# Designing a nanobody against a DUF2283 domain-containing protein

Target, a DUF2283 domain-containing protein from a Flavobacteriales bacterium: MDQTHRPHEIRIRIDQLEKLLMFDYDPAHEDALYDILDPEGRIVKTGDVSGPVTRVRITDLQGGDYVLMVLDGDSSTELPIHLRRAS

Starting nanobody: EVQLVESGGGLVQPGGSLTLSCAASGSTFPIINMAWYRQAPGKKRELVAGIARDGTTRYMDSVKGRFTISRDNAKNSVYLQMNSLRAEDTAVYYCAAYVLLAPLVIKTYWGQGTLVTVSS

Co-folded model of the target and the binder:
Amino acid sequence: MDQTHRPHEIRIRIDQLEKLLMFDYDPAHEDALYDILDPEGRIVKTGDVSGPVTRVRITDLQGGDYVLMVLDGDSSTELPIHLRRAS
Amino acid sequence: EVQLVESGGGLVQPGGSLTLSCAASGSTFPIINMAWYRQAPGKKRELVAGIARDGTTRYMDSVKGRFTISRDNAKNSVYLQMNSLRAEDTAVYYCAAYVLLAPLVIKTYWGQGTLVTVSS
């Protein structure tokens, strides 16, 4: 069970009404950071990842697809995310 | 395999200038962003500046007006012009390339870093 496959290391929760993205990540290195990229490769958000939960205010982001990049030492994890359009 | 070659680091006096360069080679996929990060002793690594394939830039607040990032897409190269350098800018500067392998699938490549020391 625990030898061959692990649960996903990064769980993302998006509160579309409060415009808050949260993800669970326990960094291995104290220099961990995140970037959020749009589909054109623009970095639209960046910040520190201290864990166990990182909260990102996304009030300034339009609806659409993005990629969350979590950078922890020499490793990186990329996760697609979808933000709903504001009504 | 993507390789990043950095140059331009060194020792400079406060108020001085340096230009960092980074060239990416070996990519068969589009490099959608190239960026500079830095890490000072005892501090967290931070994004200094990034530039997307279309030329859109982002800077950390403390370097706006002093640093300029630029990109030559034909050479897969990124440059960081650093002016009005301060002691607080002392750090190892890392080049990164974000390579698009498929829609929403990105892989990050890092250079080895180049040291910038701002000291009188």

The site spans target strands bearing hydrophobic Leu33, Leu37, Val67, Met69 and Leu71 alongside acidic Asp35 and Glu78, plus a loop containing Gly41, Arg42 and Ile43. The nanobody's CDR1 and CDR2 meet that loop, while CDR3 and part of the framework cover the strands.

All structures and binding effects described here are computed predictions, not measurements. Numbering runs sequentially along each chain, without an antibody scheme. Every edit is made in the binder, and each variant is compared with its parent, the best design so far.

## The target loop and its surroundings

What does Ala35Asp do at a CDR1 position that has no lasting target contact?

Result: The modelled interface deteriorates sharply, and the binder can no longer be placed reliably. Contacts do not explain this, though a charged group may be hard to accommodate where a methyl group sat.

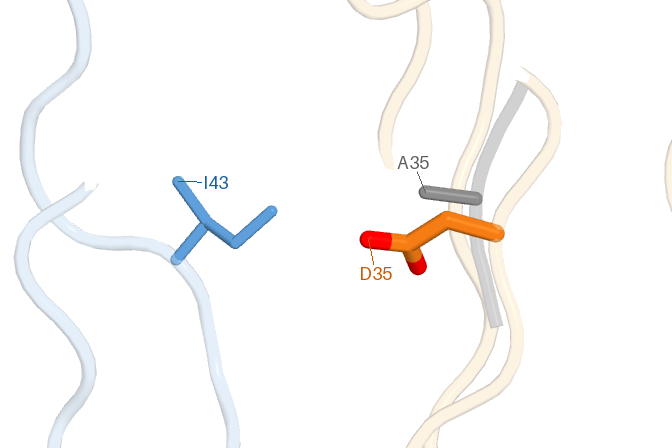
Ala35Asp is shown near target Ile43, with the old side chain gray, the new one orange and target residues blue. Dashes in these pictures mark polar contacts in a single prediction; the text follows the consensus of the predictions, so the two can differ.

In CDR2, Ala52 rests against target Arg42. How does Ala52Gln fare?

Result: This variant is a poorer predicted binder, with no dependable binding geometry. The space beside target Arg42 may be too tight for glutamine.

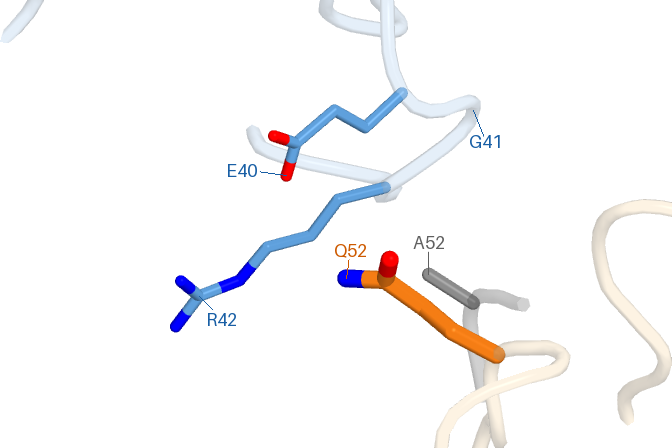
Ala52Gln is shown with target Glu40, Gly41 and Arg42.

What follows from Gly50Phe/Arg58Leu in CDR2, where the glycine grazes target Ile43 and the arginine lies against it?

Result: The pair comes out far behind in the prediction, and its placement is uncertain. Crowding by the ring or loss of a long polar side chain could be responsible, but the edits are not separated.

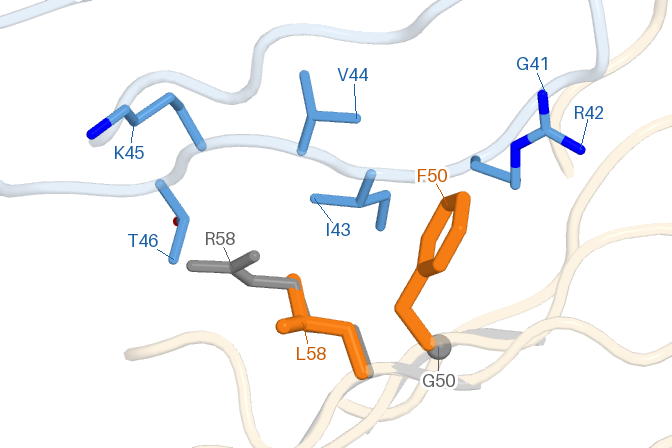
Gly50Phe/Arg58Leu is laid onto the parent's pose, beside target residues Gly41 through Thr46.

Binder Ala52 contacts target Arg42, and CDR3's Ile106 contacts target Val67 and Met69. What happens with Ala52Gln/Ile106His?

Result: Predicted binding is much poorer, and no reliable complex emerges. The setback exceeds that of Ala52Gln alone, suggesting that polar histidine suits this hydrophobic patch less well than isoleucine.

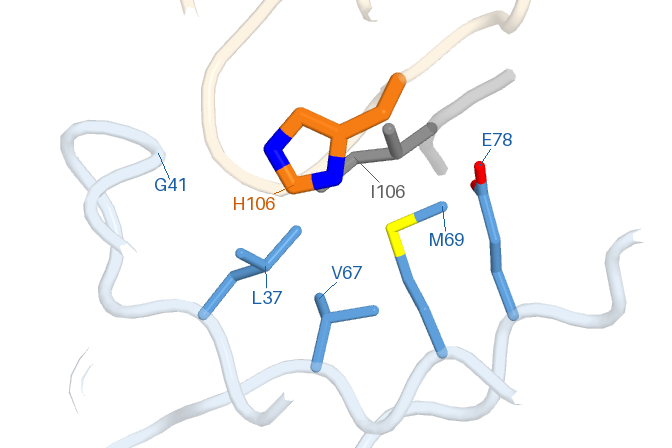
Ile106His appears with target Leu37, Val67, Met69 and Glu78.

How does Arg58Lys/Val105Lys compare, given that Arg58 leans on target Ile43 and CDR3's Val105 has no regular partner?

Result: The modelled interface improves, and this variant replaces the starting design as parent. Binder Lys58 keeps the contact with target Ile43, while Lys105 makes no steady one. Extra positive charge might suit the acidic site, but the contacts single out neither edit.

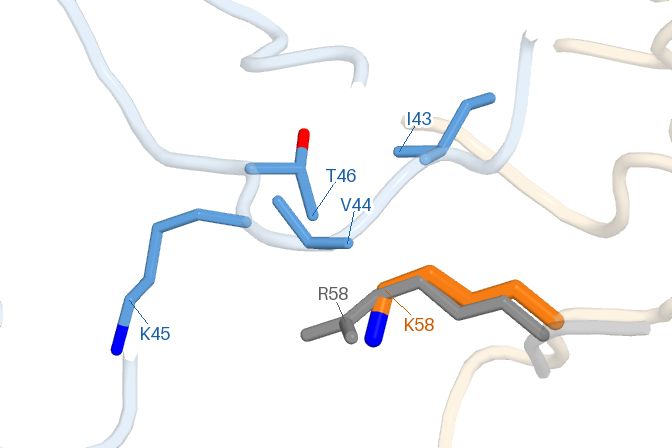
Arg58Lys is drawn beside target Ile43, Val44, Lys45 and Thr46.

CDR2's Asp54 forms a salt bridge with target Arg42. What does Asp54Ser do?

Result: The variant comes out behind in the prediction. Ser54 has no stable partner, and binder Lys44 loses contact with target Glu30. Removing the charge pair without compensation is the likely cost.

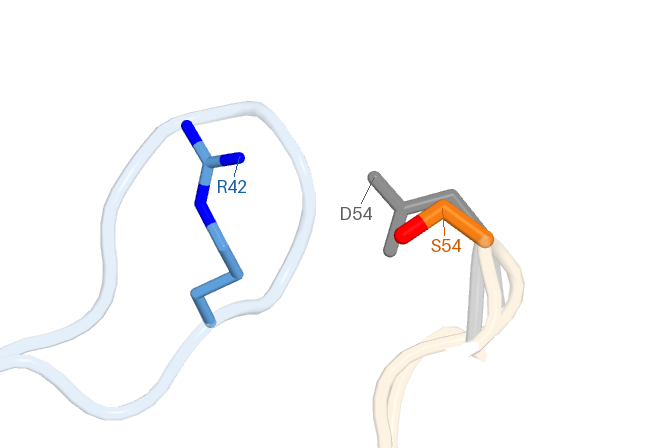
Asp54Ser is shown with target Arg42.

CDR1's Asn33 hydrogen-bonds to the backbone of target Gly41 and, like binder Lys58, touches target Ile43. What comes of Asn33Tyr/Lys58Ile?

Result: This is a far poorer predicted binder, without a trustworthy position on the target. Tyrosine may be too large to reproduce asparagine's backbone bond, although the branched isoleucine could also contribute.

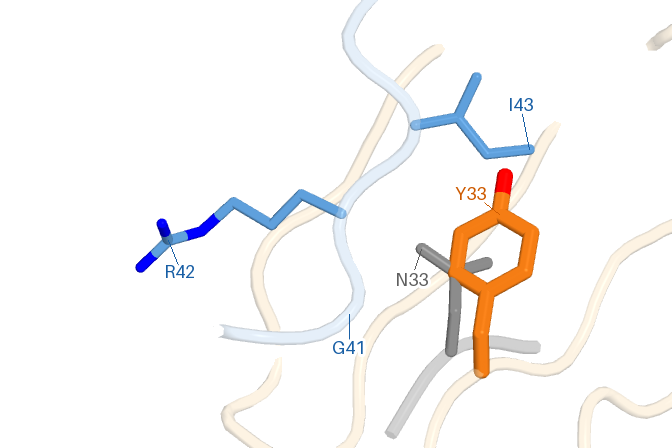
Asn33Tyr appears beside target Gly41, Arg42 and Ile43.

## The target strands and Arg42

Binder Asp54 pairs with target Arg42, while CDR3's Tyr98 hydrogen-bonds to target Asp35 and touches Leu37, Ile43 and Met69. How does Asp54Arg/Tyr98Val fare?

Result: The modelled interface deteriorates. Arg54 finds no steady partner, Val98 retains only target Leu37, and binder Thr56 loses its hydrogen bond to target Arg42. Binder Ile106 also trades target Met69 for Glu78. Repulsion between the arginines is plausible, but valine's share is unknown.

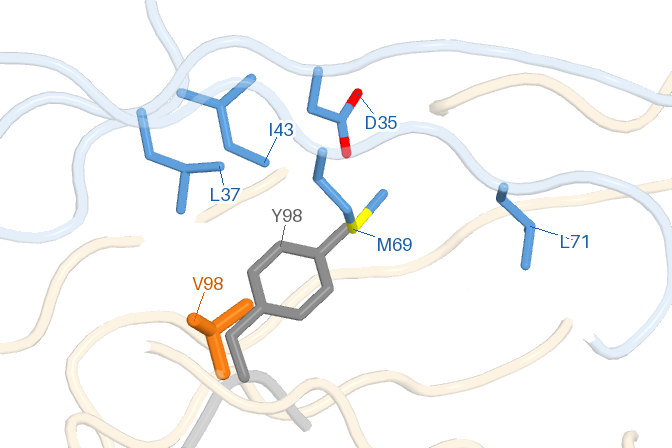
Tyr98Val is shown among target Asp35, Leu37, Ile43, Met69 and Leu71.

What about Thr28Ser/Tyr98Gly, which changes a CDR1 residue with no steady contact and removes that same tyrosine side chain from beside target Asp35?

Result: The variant comes out ahead in the prediction and becomes the parent. Neither new residue holds a target contact. Binder Asn33 gains packing with target Leu37 and Gly41, and binder Tyr37 with target Asp35, while some contacts with target Glu30, Ile43 and Met69 lapse. Glycine may let neighbouring residues settle differently, though its effect is not isolated.

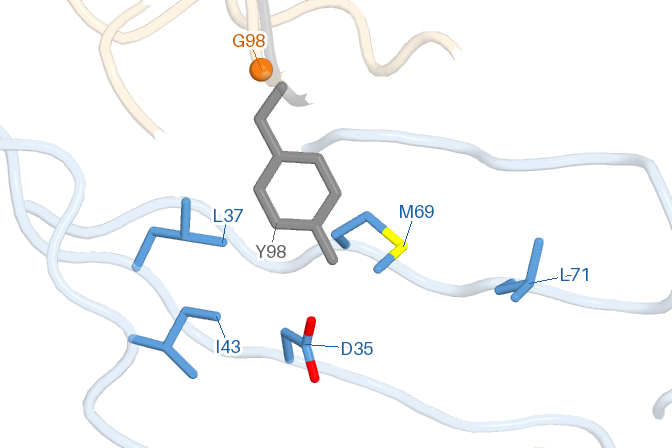
Tyr98Gly is drawn with target Asp35, Leu37, Ile43, Met69 and Leu71.

CDR2's Thr56 touches and hydrogen-bonds to target Arg42, and CDR3's Leu104 lies against target Asp65, Val67 and Pro80. What does Thr56Ser/Leu104Trp do?

Result: It gives a poorer predicted binder. Ser56 preserves threonine's interactions, whereas Trp104 keeps only target Asp65. That points tentatively to an awkward fit for the large indole ring.

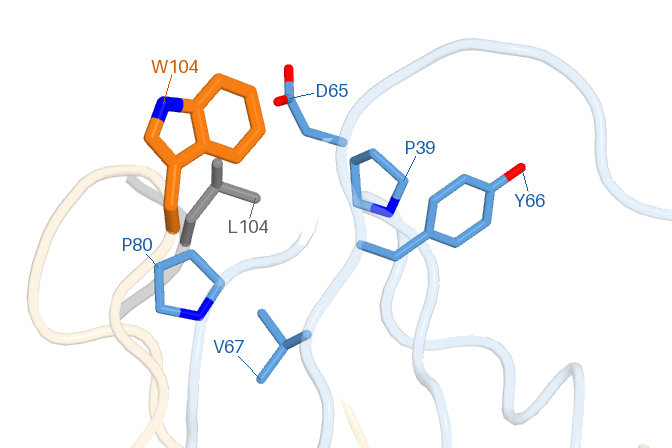
Leu104Trp appears with target Pro39, Asp65, Tyr66, Val67 and Pro80.

What happens when Asp54Gln/Thr56Gln replaces both the salt-bridging and the hydrogen-bonding partner of target Arg42?

Result: The prediction is essentially level, and the parent stays. Gln54 has no lasting contact, and Gln56 lies against target Arg42 without a hydrogen bond. The contacts do not explain why these losses are tolerated, but the salt bridge appears dispensable in this setting.

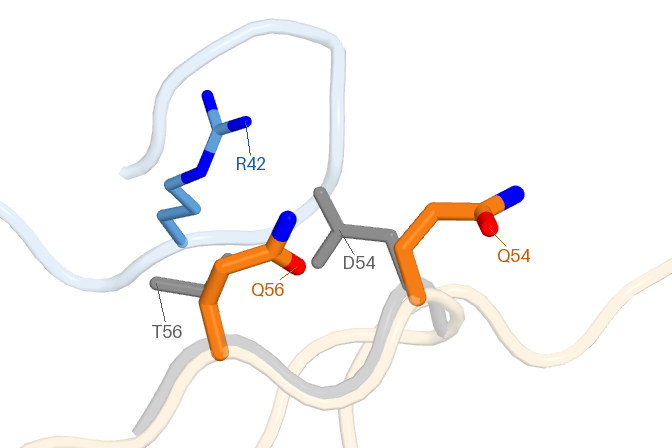
Asp54Gln/Thr56Gln is shown beside target Arg42.

## The surface around target Glu78

CDR3's Thr108 hydrogen-bonds to target Glu78 through both backbone and side chain. How does Thr108Phe compare?

Result: This variant is a better predicted binder and is carried forward. Phe108 keeps the backbone bond and settles against target Leu37, Met69 and Glu78. Elsewhere, binder Asn33 regains target Ile43 and binder Trp110 gains packing with target Ser76, while binder Leu104 leaves target Val67 and Pro80. Covering hydrophobic surface probably outweighs the lost side-chain bond.

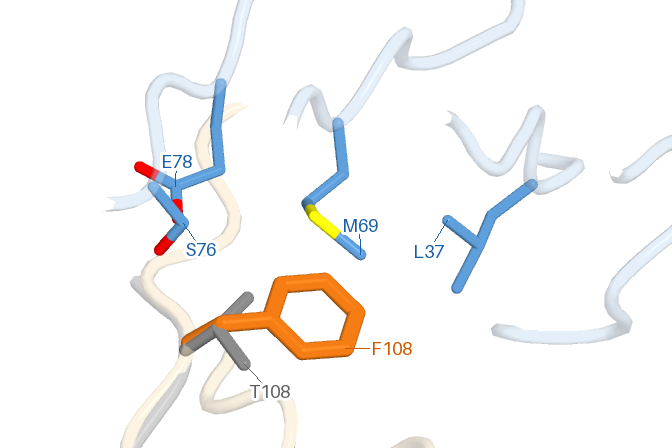
Thr108Phe is drawn with target Leu37, Met69, Ser76 and Glu78.

With that ring lying across target Leu37, Met69 and Glu78, what does Phe108Ala do?

Result: The modelled interface deteriorates, so phenylalanine stays. Ala108 holds the backbone bond but none of the packing, and framework contacts with target Met69 and Leu71 rearrange. This supports the inference that the ring itself contributes.

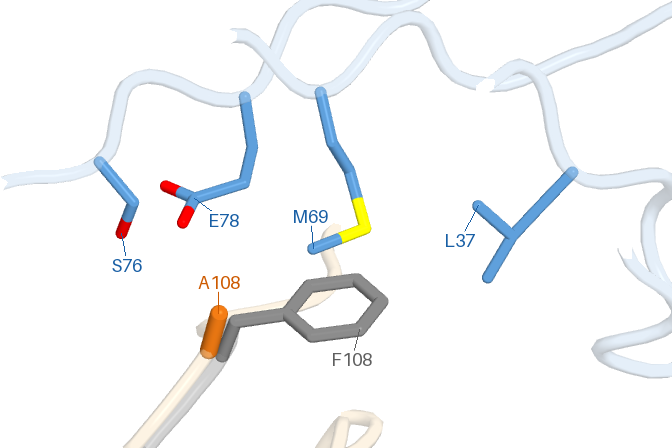
Phe108Ala is shown with target Leu37, Met69, Ser76 and Glu78.

## The flanks near target Asp65 and Val44

In CDR3, Leu104 now contacts target Pro39 and Asp65, while Lys107 skims target Ser76 and Glu78. What follows from Leu104Trp/Lys107Asn?

Result: The pair falls far behind in the prediction. Trp104 only brushes target Asp65, Val67 and Pro80, Asn107 scarcely reaches target Glu78, and binder Tyr37 loses its packing against target Asp35. Tryptophan again seems ill-fitting, and removing a positive charge near the glutamate may add to the cost.

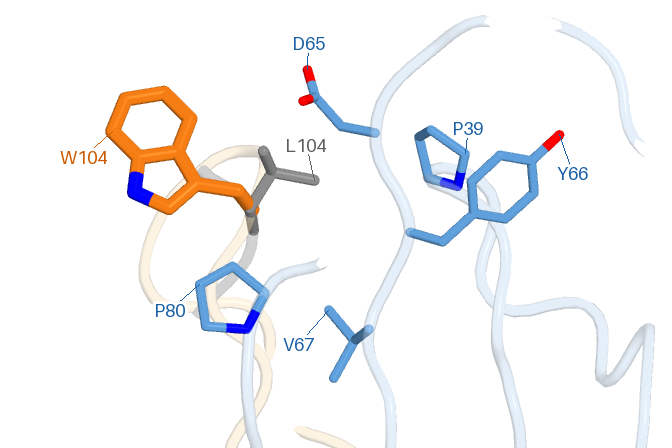
Leu104Trp is drawn beside target Pro39, Asp65, Tyr66, Val67 and Pro80.

How does Arg53Asn/Lys58Arg fare in CDR2, where Arg53 grazes target Glu40 and Lys58 rests on target Ile43?

Result: Predicted binding hardly changes, and the parent is kept. Asn53 remains a glancing contact, while Arg58 still touches target Ile43 and adds hydrogen bonds to the target backbone at Ile43 and Val44. Those bonds may be worth little, or the other edit may offset them.

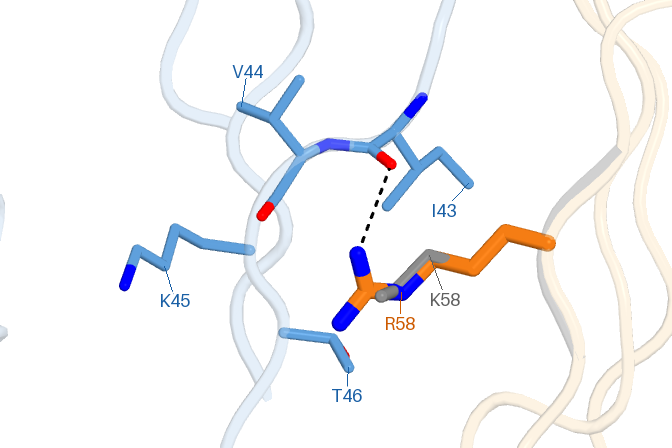
Lys58Arg appears with target Ile43, Val44, Lys45 and Thr46.

What does Leu104Ile do to the CDR3 contact with target Pro39 and Asp65?

Result: The modelled interface holds about even, so leucine remains. Ile104 keeps target Asp65 and exchanges Pro39 for Pro80. Aliphatic side chains of this size seem to fit similarly.

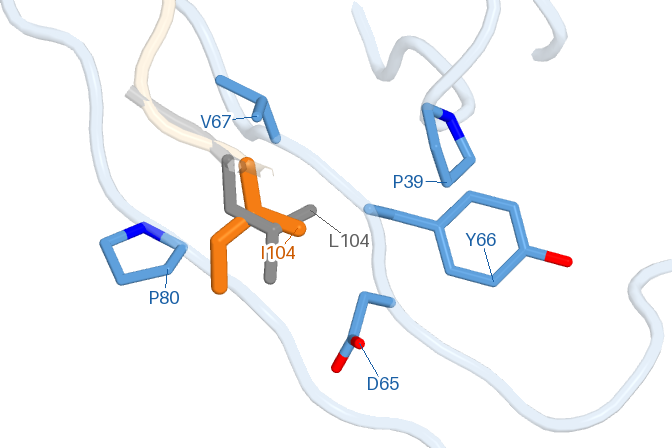
Leu104Ile is shown with target Pro39, Asp65, Tyr66, Val67 and Pro80.

## The whole interface

The best design carries Thr28Ser/Arg58Lys/Tyr98Gly/Val105Lys/Thr108Phe. It is a far better predicted binder than the starting nanobody, and its interface is modelled with confidence.

Final sequence: EVQLVESGGGLVQPGGSLTLSCAASGSSFPIINMAWYRQAPGKKRELVAGIARDGTTKYMDSVKGRFTISRDNAKNSVYLQMNSLRAEDTAVYYCAAGVLLAPLKIKFYWGQGTLVTVSS

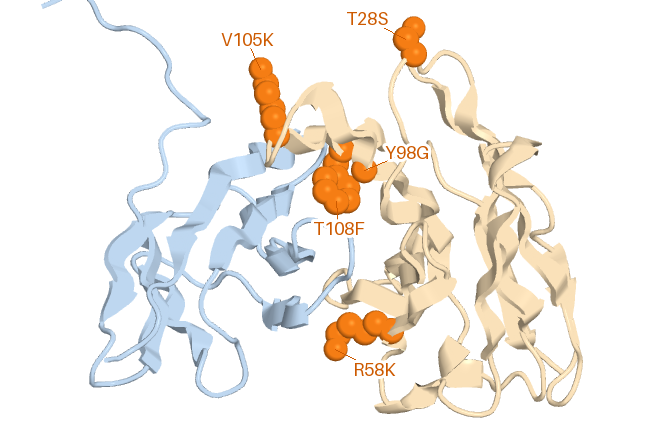
The final complex is shown with the target pale blue, the binder pale orange and side chains that differ from the start as orange spheres.

Over the strands, the predictions favor hydrophobic coverage, most clearly from phenylalanine at binder position 108 against target Leu37 and Met69. They also lean toward medium aliphatic side chains at binder positions 104 and 106. Binder position 98 needs no ring, since glycine serves there alongside Ser28. Framework Tyr37, Gln39, Arg45, Leu47 and Trp110, with CDR1's Ile32, supply further contacts, but their alternatives are untested.

At the target loop, the predictions favor a binder with alanine at 35 and 52, backbone-bonding asparagine at 33, and lysine or arginine at 58. Binder Asp54 and Thr56 engage target Arg42, although a glutamine pair does about as well.

The single edits to avoid, by these predictions, are Ala35Asp, Ala52Gln, Asp54Ser and Phe108Ala. Aromatic bulk at binder positions 33, 50 or 104, arginine at 54, aliphatic residues at 58 and histidine at 106 also look unfavorable, though that evidence comes only from combined edits.